Researcher: The target is the GxxExxY protein from Bacteroidales: MKEYQLTYQIRGAIYDTYNALGPGLLESVYEEALVYFLCKRGLLVERQVQVPLIVDGNFLETQLRIDLLVERRVIIEIKSVLDMRDVFHLQLLTYLKLTKLHRGILVNFNTDNIEESIWVKVNGYNTNAILPTSIIPKDNL

The starting minibinder is: QTLKDILRGRRLVFMAPDGEVYELNADEAIAYRREFLAEGIDYERQPDPSDEDVSPPALRRRSMRELFRAARELEAALQ

Computed backbone of the complex, before any changes:
């Protein structure tokens, strides 16, 4: 599946989730529902994916966890907040760089206009040995 | 060692042939794929449905293919 088709299907699952639940629920409720709708669209999903960090050849323990990883290619970060913060956008971009993934989606379900509360982020990544493929079984390591 | 621990902690969520959603850890996904292969069923070798085919049977086959691919890659990375 091409990346634009995958993005289209993910947006569809976000709309399914919003139409079923509406705003005002906890993030974990939206996460559970979104996983369901993504899977019913034939997509493979992973939840709460740990991000390893290697600095100067040393493995650093982190509590960095991605909410959802779709098709081993697209990060989804889920919010249910009154006010979106710039740091949420920066966090997604950082996760894309650390994982060497190209595409991520940030969504805030606490809105009266879901269309305007979905952000798609694109990252060029380098397969340089300094940041190994961390959580993505895309290529042989 | 830490990368393998992270990979083993992965949880894969997918739609099975019965149309229901299941969650498997890495070891379970590897074993699940092996069970199908032992029966002569390999979803990675079946003809791919068109990306435009969104019928329930096509979506189930697509989900199983992606699960099989992920399980195969996890198995290789964990050896």
């Amino acid at each position: 599946m091409k990346e634009y088709q995958l993005t289209y299907q993910i947006r569809g699952a976000i709309y399914d989730t919003y139409n079923a639940l509406g705003p005002g629920l906890l993030e974990s409720v939206y996460e559970e529902a979104l996983v369901y709708f993504l899977c019913k669209r034939g997509l493979l999903v992973e939840r709460q994916v740990q991000v390893p960090l290697i600095v100067d050849g040393n493995f650093l323990e982190t509590q960095l966890r991605i909410d959802l990883l779709v098709e081993r290619r697209v990060i989804i970060e889920i919010k249910s907040v009154l006010d979106m913060r710039d740091v949420f956008h920066l966090q997604l971009l950082t996760y894309l760089k650390l994982t060497k993934l190209h595409r991520g989606i940030l969504v805030n379900f606490n809105t009266d206009n879901i269309e305007e509360s979905i952000w798609v982020k694109v990252n060029g990544y380098n397969t340089n040995a300094i940041l190994p493929t961390s959580i993505i079984p895309k290529d042989n390591l | 060692q830490t990368l393998k621990d992270i990979l083993r902690g992965r949880r894969l969520v997918f739609m099975a042939p019965d149309g229901e959603v299941y969650e498997l850890n890495a070891d379970e996904a590897i074993a699940y794929r092996r069970e199908f292969l032992a029966e002569g069923i390999d979803y990675e070798r079946q003809p791919d449905p068109s990306d435009e085919d969104v019928s329930p049977p096509a979506l189930r086959r697509r989900s199983m293919r992606e699960l099989f691919r992920a399980a195969r890659e996890l198995e290789a990375a964990l050896q």

Modeller: All structures and binding effects here are predicted from modelled interfaces rather than measured.

Researcher: The first trial is Met15→Leu, in the binder's first strand, where methionine rests against target Lys40. What happens?

Modeller: It is expected to reduce affinity. Leucine only grazes target Cys39 and Lys40, so the shorter, branched side chain may reach them poorly in this setting.

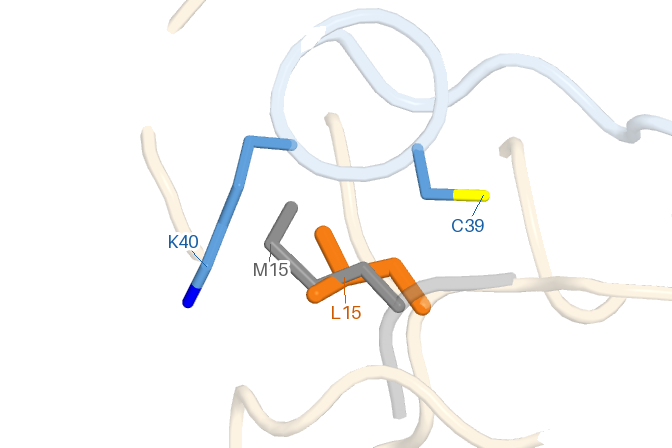
Met15→Leu beside target Cys39 and Lys40, with the old side chain gray, the new one orange and target residues blue. Dashes in these pictures mark polar contacts in a single prediction; the text counts only contacts that most of the models share.

Researcher: And Leu59→Phe + Arg69→Gln, in the third helix? Leucine contacts target Arg41, and arginine lies near target Arg72.

Modeller: The pair is expected to reduce affinity greatly, and no reliable bound arrangement emerges. Phenylalanine's bulk might outweigh any relief of charge repulsion, but their effects cannot be separated.

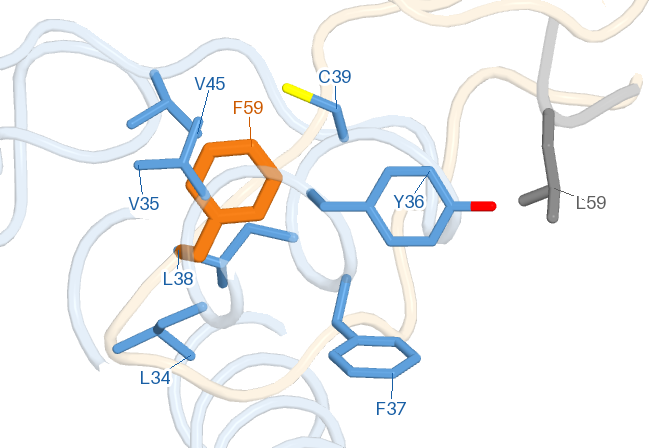
Leu59→Phe overlaid on the earlier pose, with target Val35, Tyr36 and Cys39.

Researcher: What about Val13→Tyr, in the first strand? Valine touches target Val35, Cys39 and Val45, and shares a backbone hydrogen bond with Val45.

Modeller: This is expected to enhance affinity and becomes the best design so far. Tyrosine keeps the backbone bond and trades target Cys39 for Arg47, which loses its salt bridge to binder Glu23. The ring probably offers arginine a broad surface to lie against.

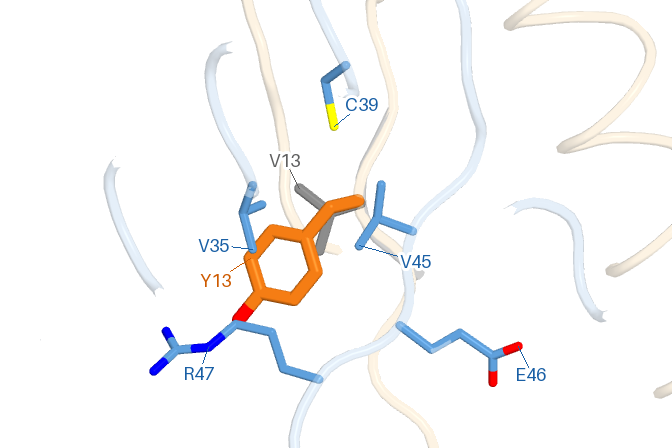
Val13→Tyr among target Val35, Cys39, Val45 and Arg47.

Researcher: With Tyr13 carried forward, what does Arg10→Ala do? This loop arginine forms a salt bridge with target Glu46.

Modeller: The substitution is expected to reduce affinity. Alanine hardly reaches Glu46, and the missing charge pair is the likely cost.

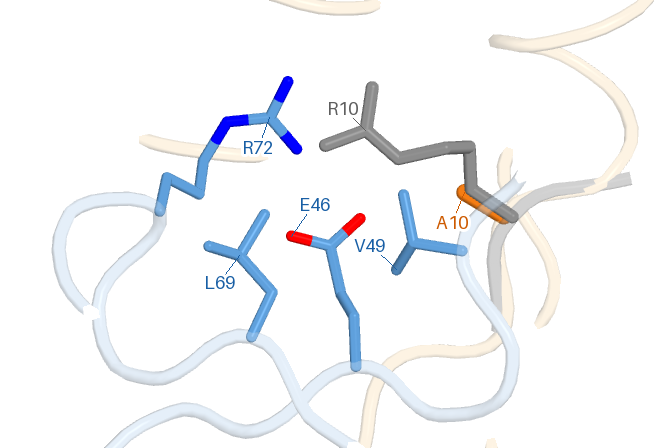
Arg10→Ala near target Glu46 and Val49.

Researcher: How about Val21→Tyr + Glu73→Ser? The second-strand valine nestles against target Tyr36, Cys39 and Lys40, while the third-helix glutamate pairs with target Arg72.

Modeller: Together they are expected to reduce affinity sharply. The binder's placement becomes uncertain. Crowding by tyrosine, loss of the salt bridge, or both could be responsible.

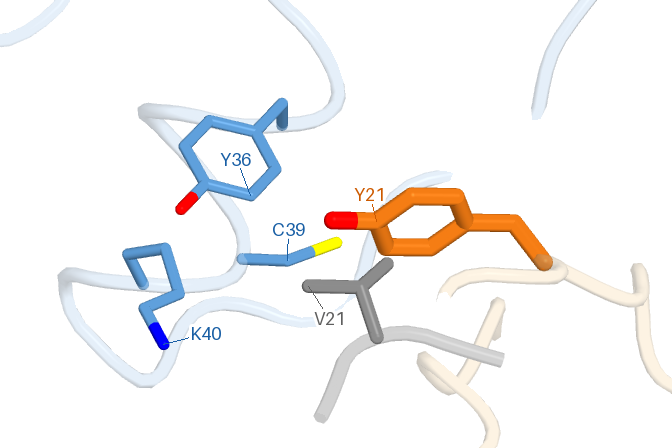
Val21→Tyr overlaid on the earlier pose, with target Tyr36, Cys39 and Lys40.

Researcher: Next is Arg10→Ile + Arg11→Met. Arg10 pairs with target Glu46, and Arg11, in the first strand, skims target Val45, Glu46 and Arg47.

Modeller: These are expected to reduce affinity. Met11 gains a backbone hydrogen bond with target Arg47, but Ile10 scarcely meets Glu46, and the binder's second strand loses contacts with target Lys40. As with alanine, removing the charge at position 10 may matter.

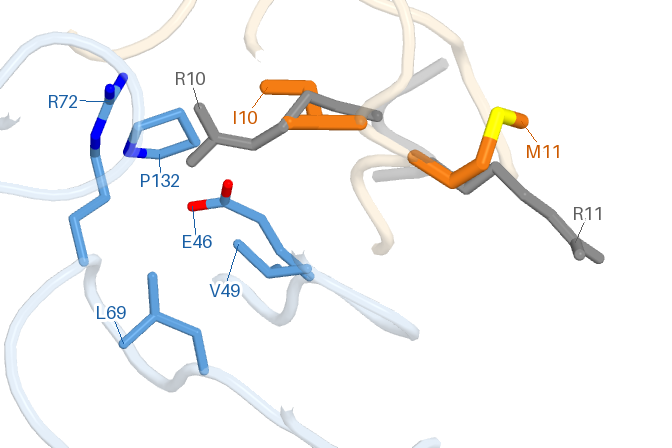
Arg10→Ile + Arg11→Met near target Glu46 and Val49.

Researcher: What of Tyr13→Met + Glu66→Arg? Tyrosine contacts target Val35, Val45 and Arg47; the third-helix glutamate touches target Leu44 and the similarly charged Glu71.

Modeller: That combination is expected to reduce affinity substantially. Met13 keeps the same partners and Arg66 forms a salt bridge with Glu71, but binder positions 66 and 67 both lose target Leu44. Losing that packing, or the aromatic ring, may outweigh the new charge pair.

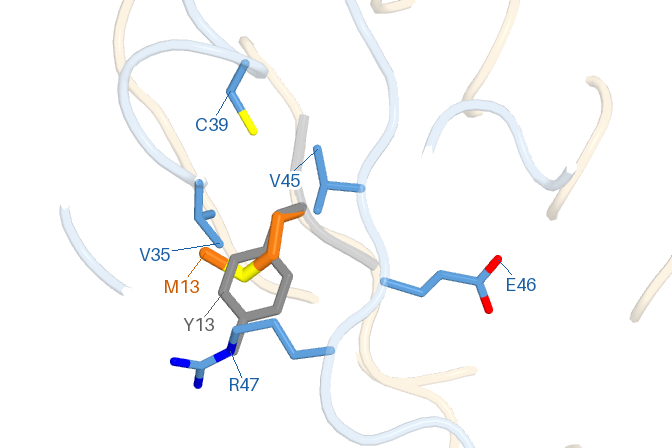
Tyr13→Met among target Val35, Val45 and Arg47.

Researcher: And Ile6→Ala + Phe14→Tyr? The first-helix isoleucine sits against target Gln50, Pro52 and Phe59; the first-strand phenylalanine brushes target Cys39 and Leu44.

Modeller: They are expected to reduce affinity greatly, leaving no dependable model of the complex. Alanine plausibly leaves a hydrophobic patch uncovered, although tyrosine's added hydroxyl could also contribute.

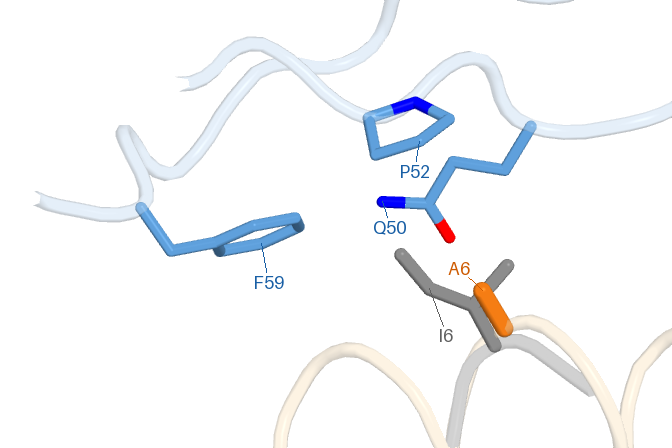
Ile6→Ala overlaid on the earlier pose, with target Gln50, Pro52 and Phe59.

Researcher: What follows from Leu3→Met + Gly19→Gln? The first-helix leucine touches target Phe59, and the second-strand glycine hydrogen-bonds through its backbone to target Lys40.

Modeller: The pair is expected to reduce affinity. Met3 keeps Phe59 and adds target Leu141, but Gln19 has no lasting contact, and binder Val21 loses Lys40. Glycine may permit a backbone shape that glutamine disfavors.

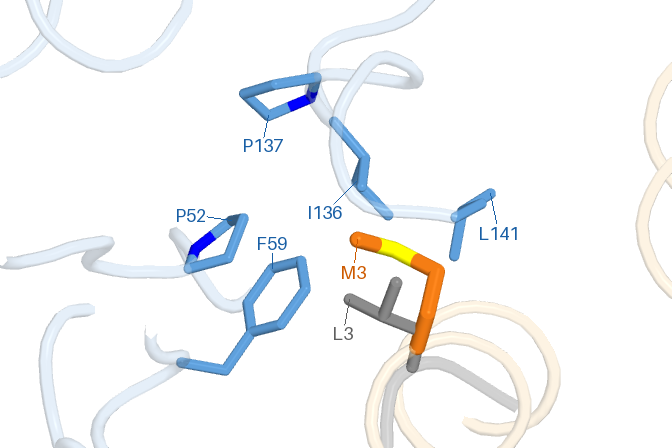
Leu3→Met near target Phe59 and Leu141.

Researcher: How does Met15→Asn fare, replacing the methionine against target Lys40?

Modeller: It is expected to reduce affinity severely. There is no trustworthy arrangement to inspect, but a short polar amide is probably a poor partner for the hydrocarbon portion of lysine.

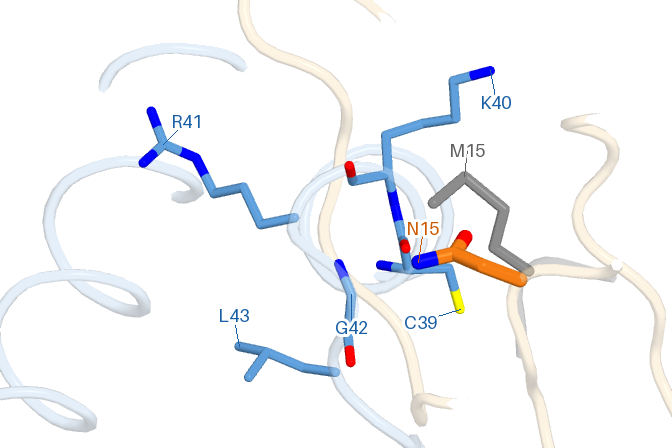
Met15→Asn overlaid on the earlier pose, with target Cys39 and Lys40.

Researcher: And Tyr13→Asp, where the ring meets target Val35, Val45 and Arg47?

Modeller: Aspartate is expected to reduce affinity sharply, and the binder cannot be placed with confidence. Burying a charge beside two valines is likely costly, even with an arginine nearby.

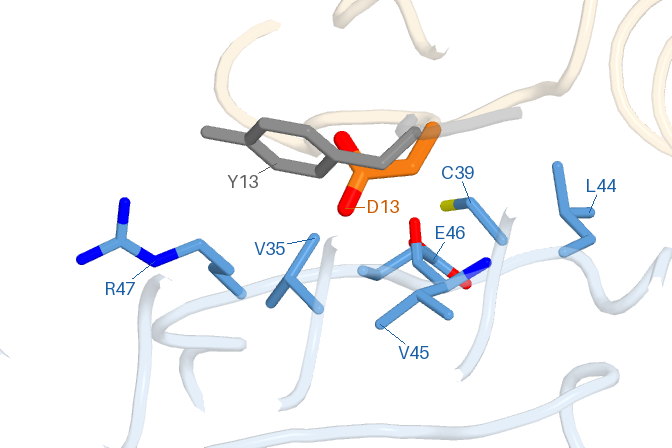
Tyr13→Asp overlaid on the earlier pose, with target Val35, Val45 and Arg47.

Researcher: What about Met15→Leu + Glu66→Ala? Methionine contacts target Lys40, and glutamate contacts target Leu44 and Glu71.

Modeller: This pair is expected to enhance affinity, and both join Tyr13 in the best design so far. Leu15 now rests against Lys40, Ala66 keeps Leu44, and binder Asp51 gains a hydrogen bond to the backbone of target Lys2. Relief of repulsion from Glu71 is a plausible reason. However, Met15→Leu alone appears only with Val13, so neither substitution can take sole credit here.

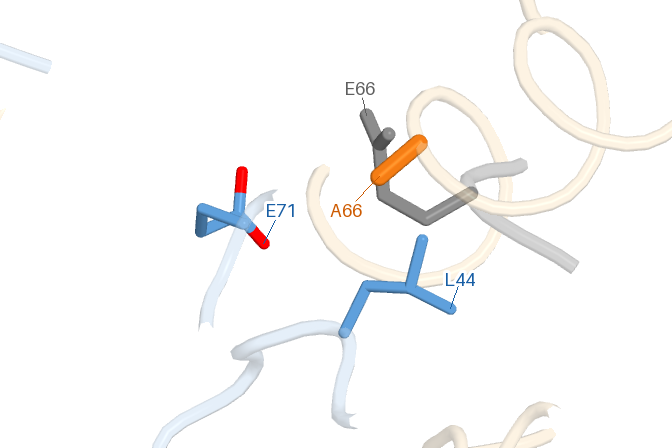
Glu66→Ala beside target Leu44 and Glu71.

Researcher: From that design, what does Tyr13→Val + Tyr22→Arg do? Tyr13 touches target Val35, Val45 and Arg47; Tyr22, in the second strand, has no consistent target partner.

Modeller: Affinity is expected to stay about the same, so neither is kept. Val13 retains those contacts and adds target Cys39, binder Leu67 loses target Leu44, and Arg22 finds no stable partner.

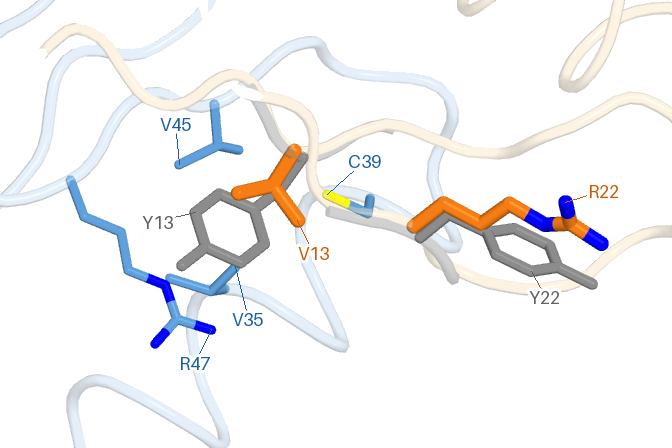
Tyr13→Val + Tyr22→Arg, with target Val35, Cys39, Val45 and Arg47.

Researcher: And Tyr13→Val + Asp48→Pro? That changes the same tyrosine and a loop aspartate with no lasting target contact.

Modeller: These are expected to reduce affinity. Val13 again adds target Cys39, and Pro48 stays unengaged. Target Arg47 gains a backbone bond with binder Arg11 and a salt bridge with binder Glu23, so the contacts do not explain the decline.

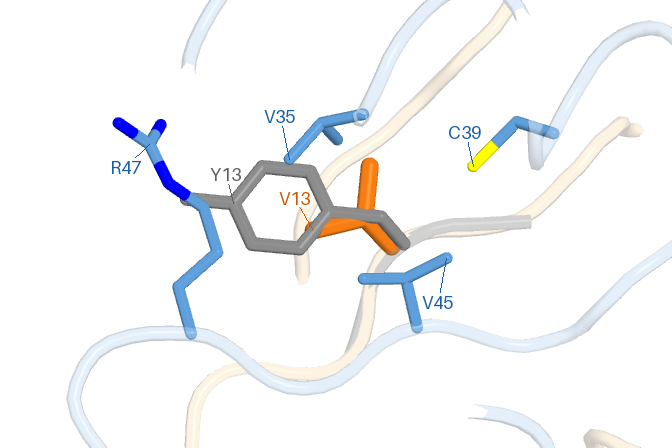
Tyr13→Val among target Val35, Cys39, Val45 and Arg47.

Researcher: What does Tyr13→Val do alone, at that site on target Val35, Val45 and Arg47?

Modeller: It is expected to reduce affinity. Valine adds target Cys39 and binder Glu23 pairs with Arg47, but the ring's larger surface is probably worth more. By comparison, Tyr22→Arg appears to offset this loss in the earlier pair, for reasons the contacts do not reveal.

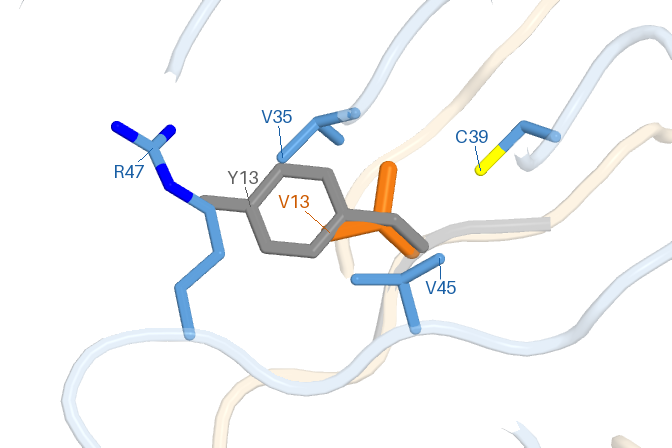
Tyr13→Val beside target Val35, Cys39, Val45 and Arg47.

Researcher: How about Tyr13→Glu + Ser63→Arg? Along with that tyrosine, it replaces a third-helix serine lying against target Gly42.

Modeller: The two are expected to reduce affinity greatly, with no convincing bound structure. Glutamate may bury a charge, as suspected for aspartate, and arginine may not fit so close to the target backbone.

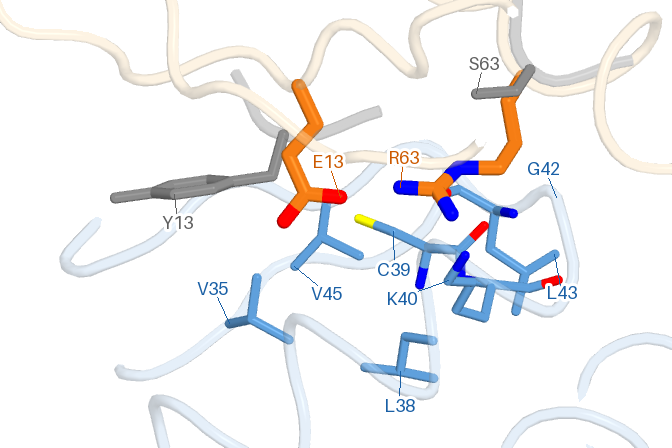
Tyr13→Glu + Ser63→Arg overlaid on the earlier pose, with target Val35, Gly42 and Val45.

Researcher: And Tyr13→Leu, again facing target Val35, Val45 and Arg47?

Modeller: Leucine is expected to reduce affinity. It keeps those partners and the backbone bond, and binder Glu23 regains Arg47, but binder Val21 loses target Tyr36. Hydrophobicity alone seems unable to replace the flat ring.

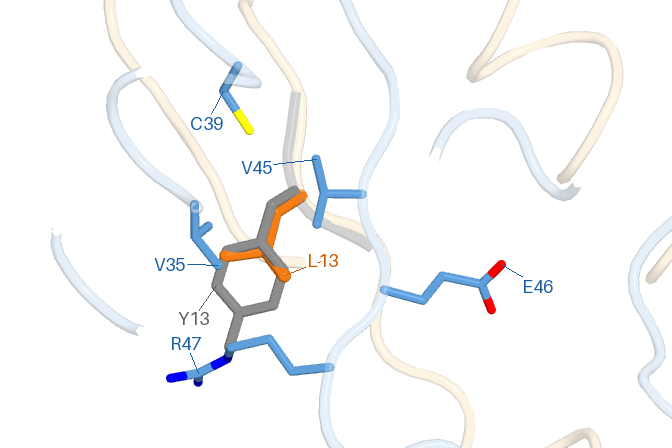
Tyr13→Leu among target Val35, Val45 and Arg47.

Researcher: Which design ranks best overall?

Modeller: The one carrying Val13→Tyr + Met15→Leu + Glu66→Ala, which together are expected to enhance affinity greatly over the start. Its interface is confidently predicted, and its sequence is: QTLKDILRGRRLYFLAPDGEVYELNADEAIAYRREFLAEGIDYERQPDPSDEDVSPPALRRRSMRALFRAARELEAALQ

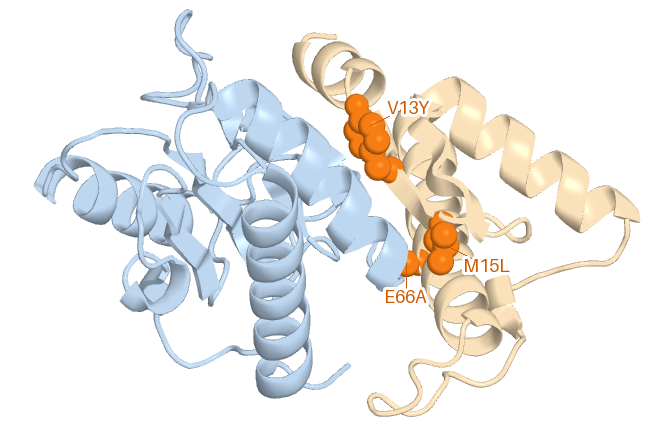
The final complex, with the target pale blue, the binder pale orange and side chains that differ from the start as orange spheres.

Researcher: What does this target want from a binder?

Modeller: The predictions favor a strand that bonds to the backbone of target Val45, with tyrosine at binder position 13 covering target Val35, Val45 and Arg47. Nearby, they favor binder Arg10 opposite target Glu46, and a nonpolar residue at binder position 15 against target Lys40. Leucine serves there when combined with Tyr13 and a small, neutral Ala66, which touches target Leu44 without repelling target Glu71.

Evidence from paired substitutions is less certain, but supports keeping the binder's hydrophobic Ile6, Val21 and Leu59, its small Gly19 and Ser63, and its Glu73 opposite target Arg72. The predictions disfavor acidic or aliphatic replacements for Tyr13, a short polar residue at position 15 and loss of the charge at position 10, and they suggest caution with added bulk at positions 21, 59 and 63.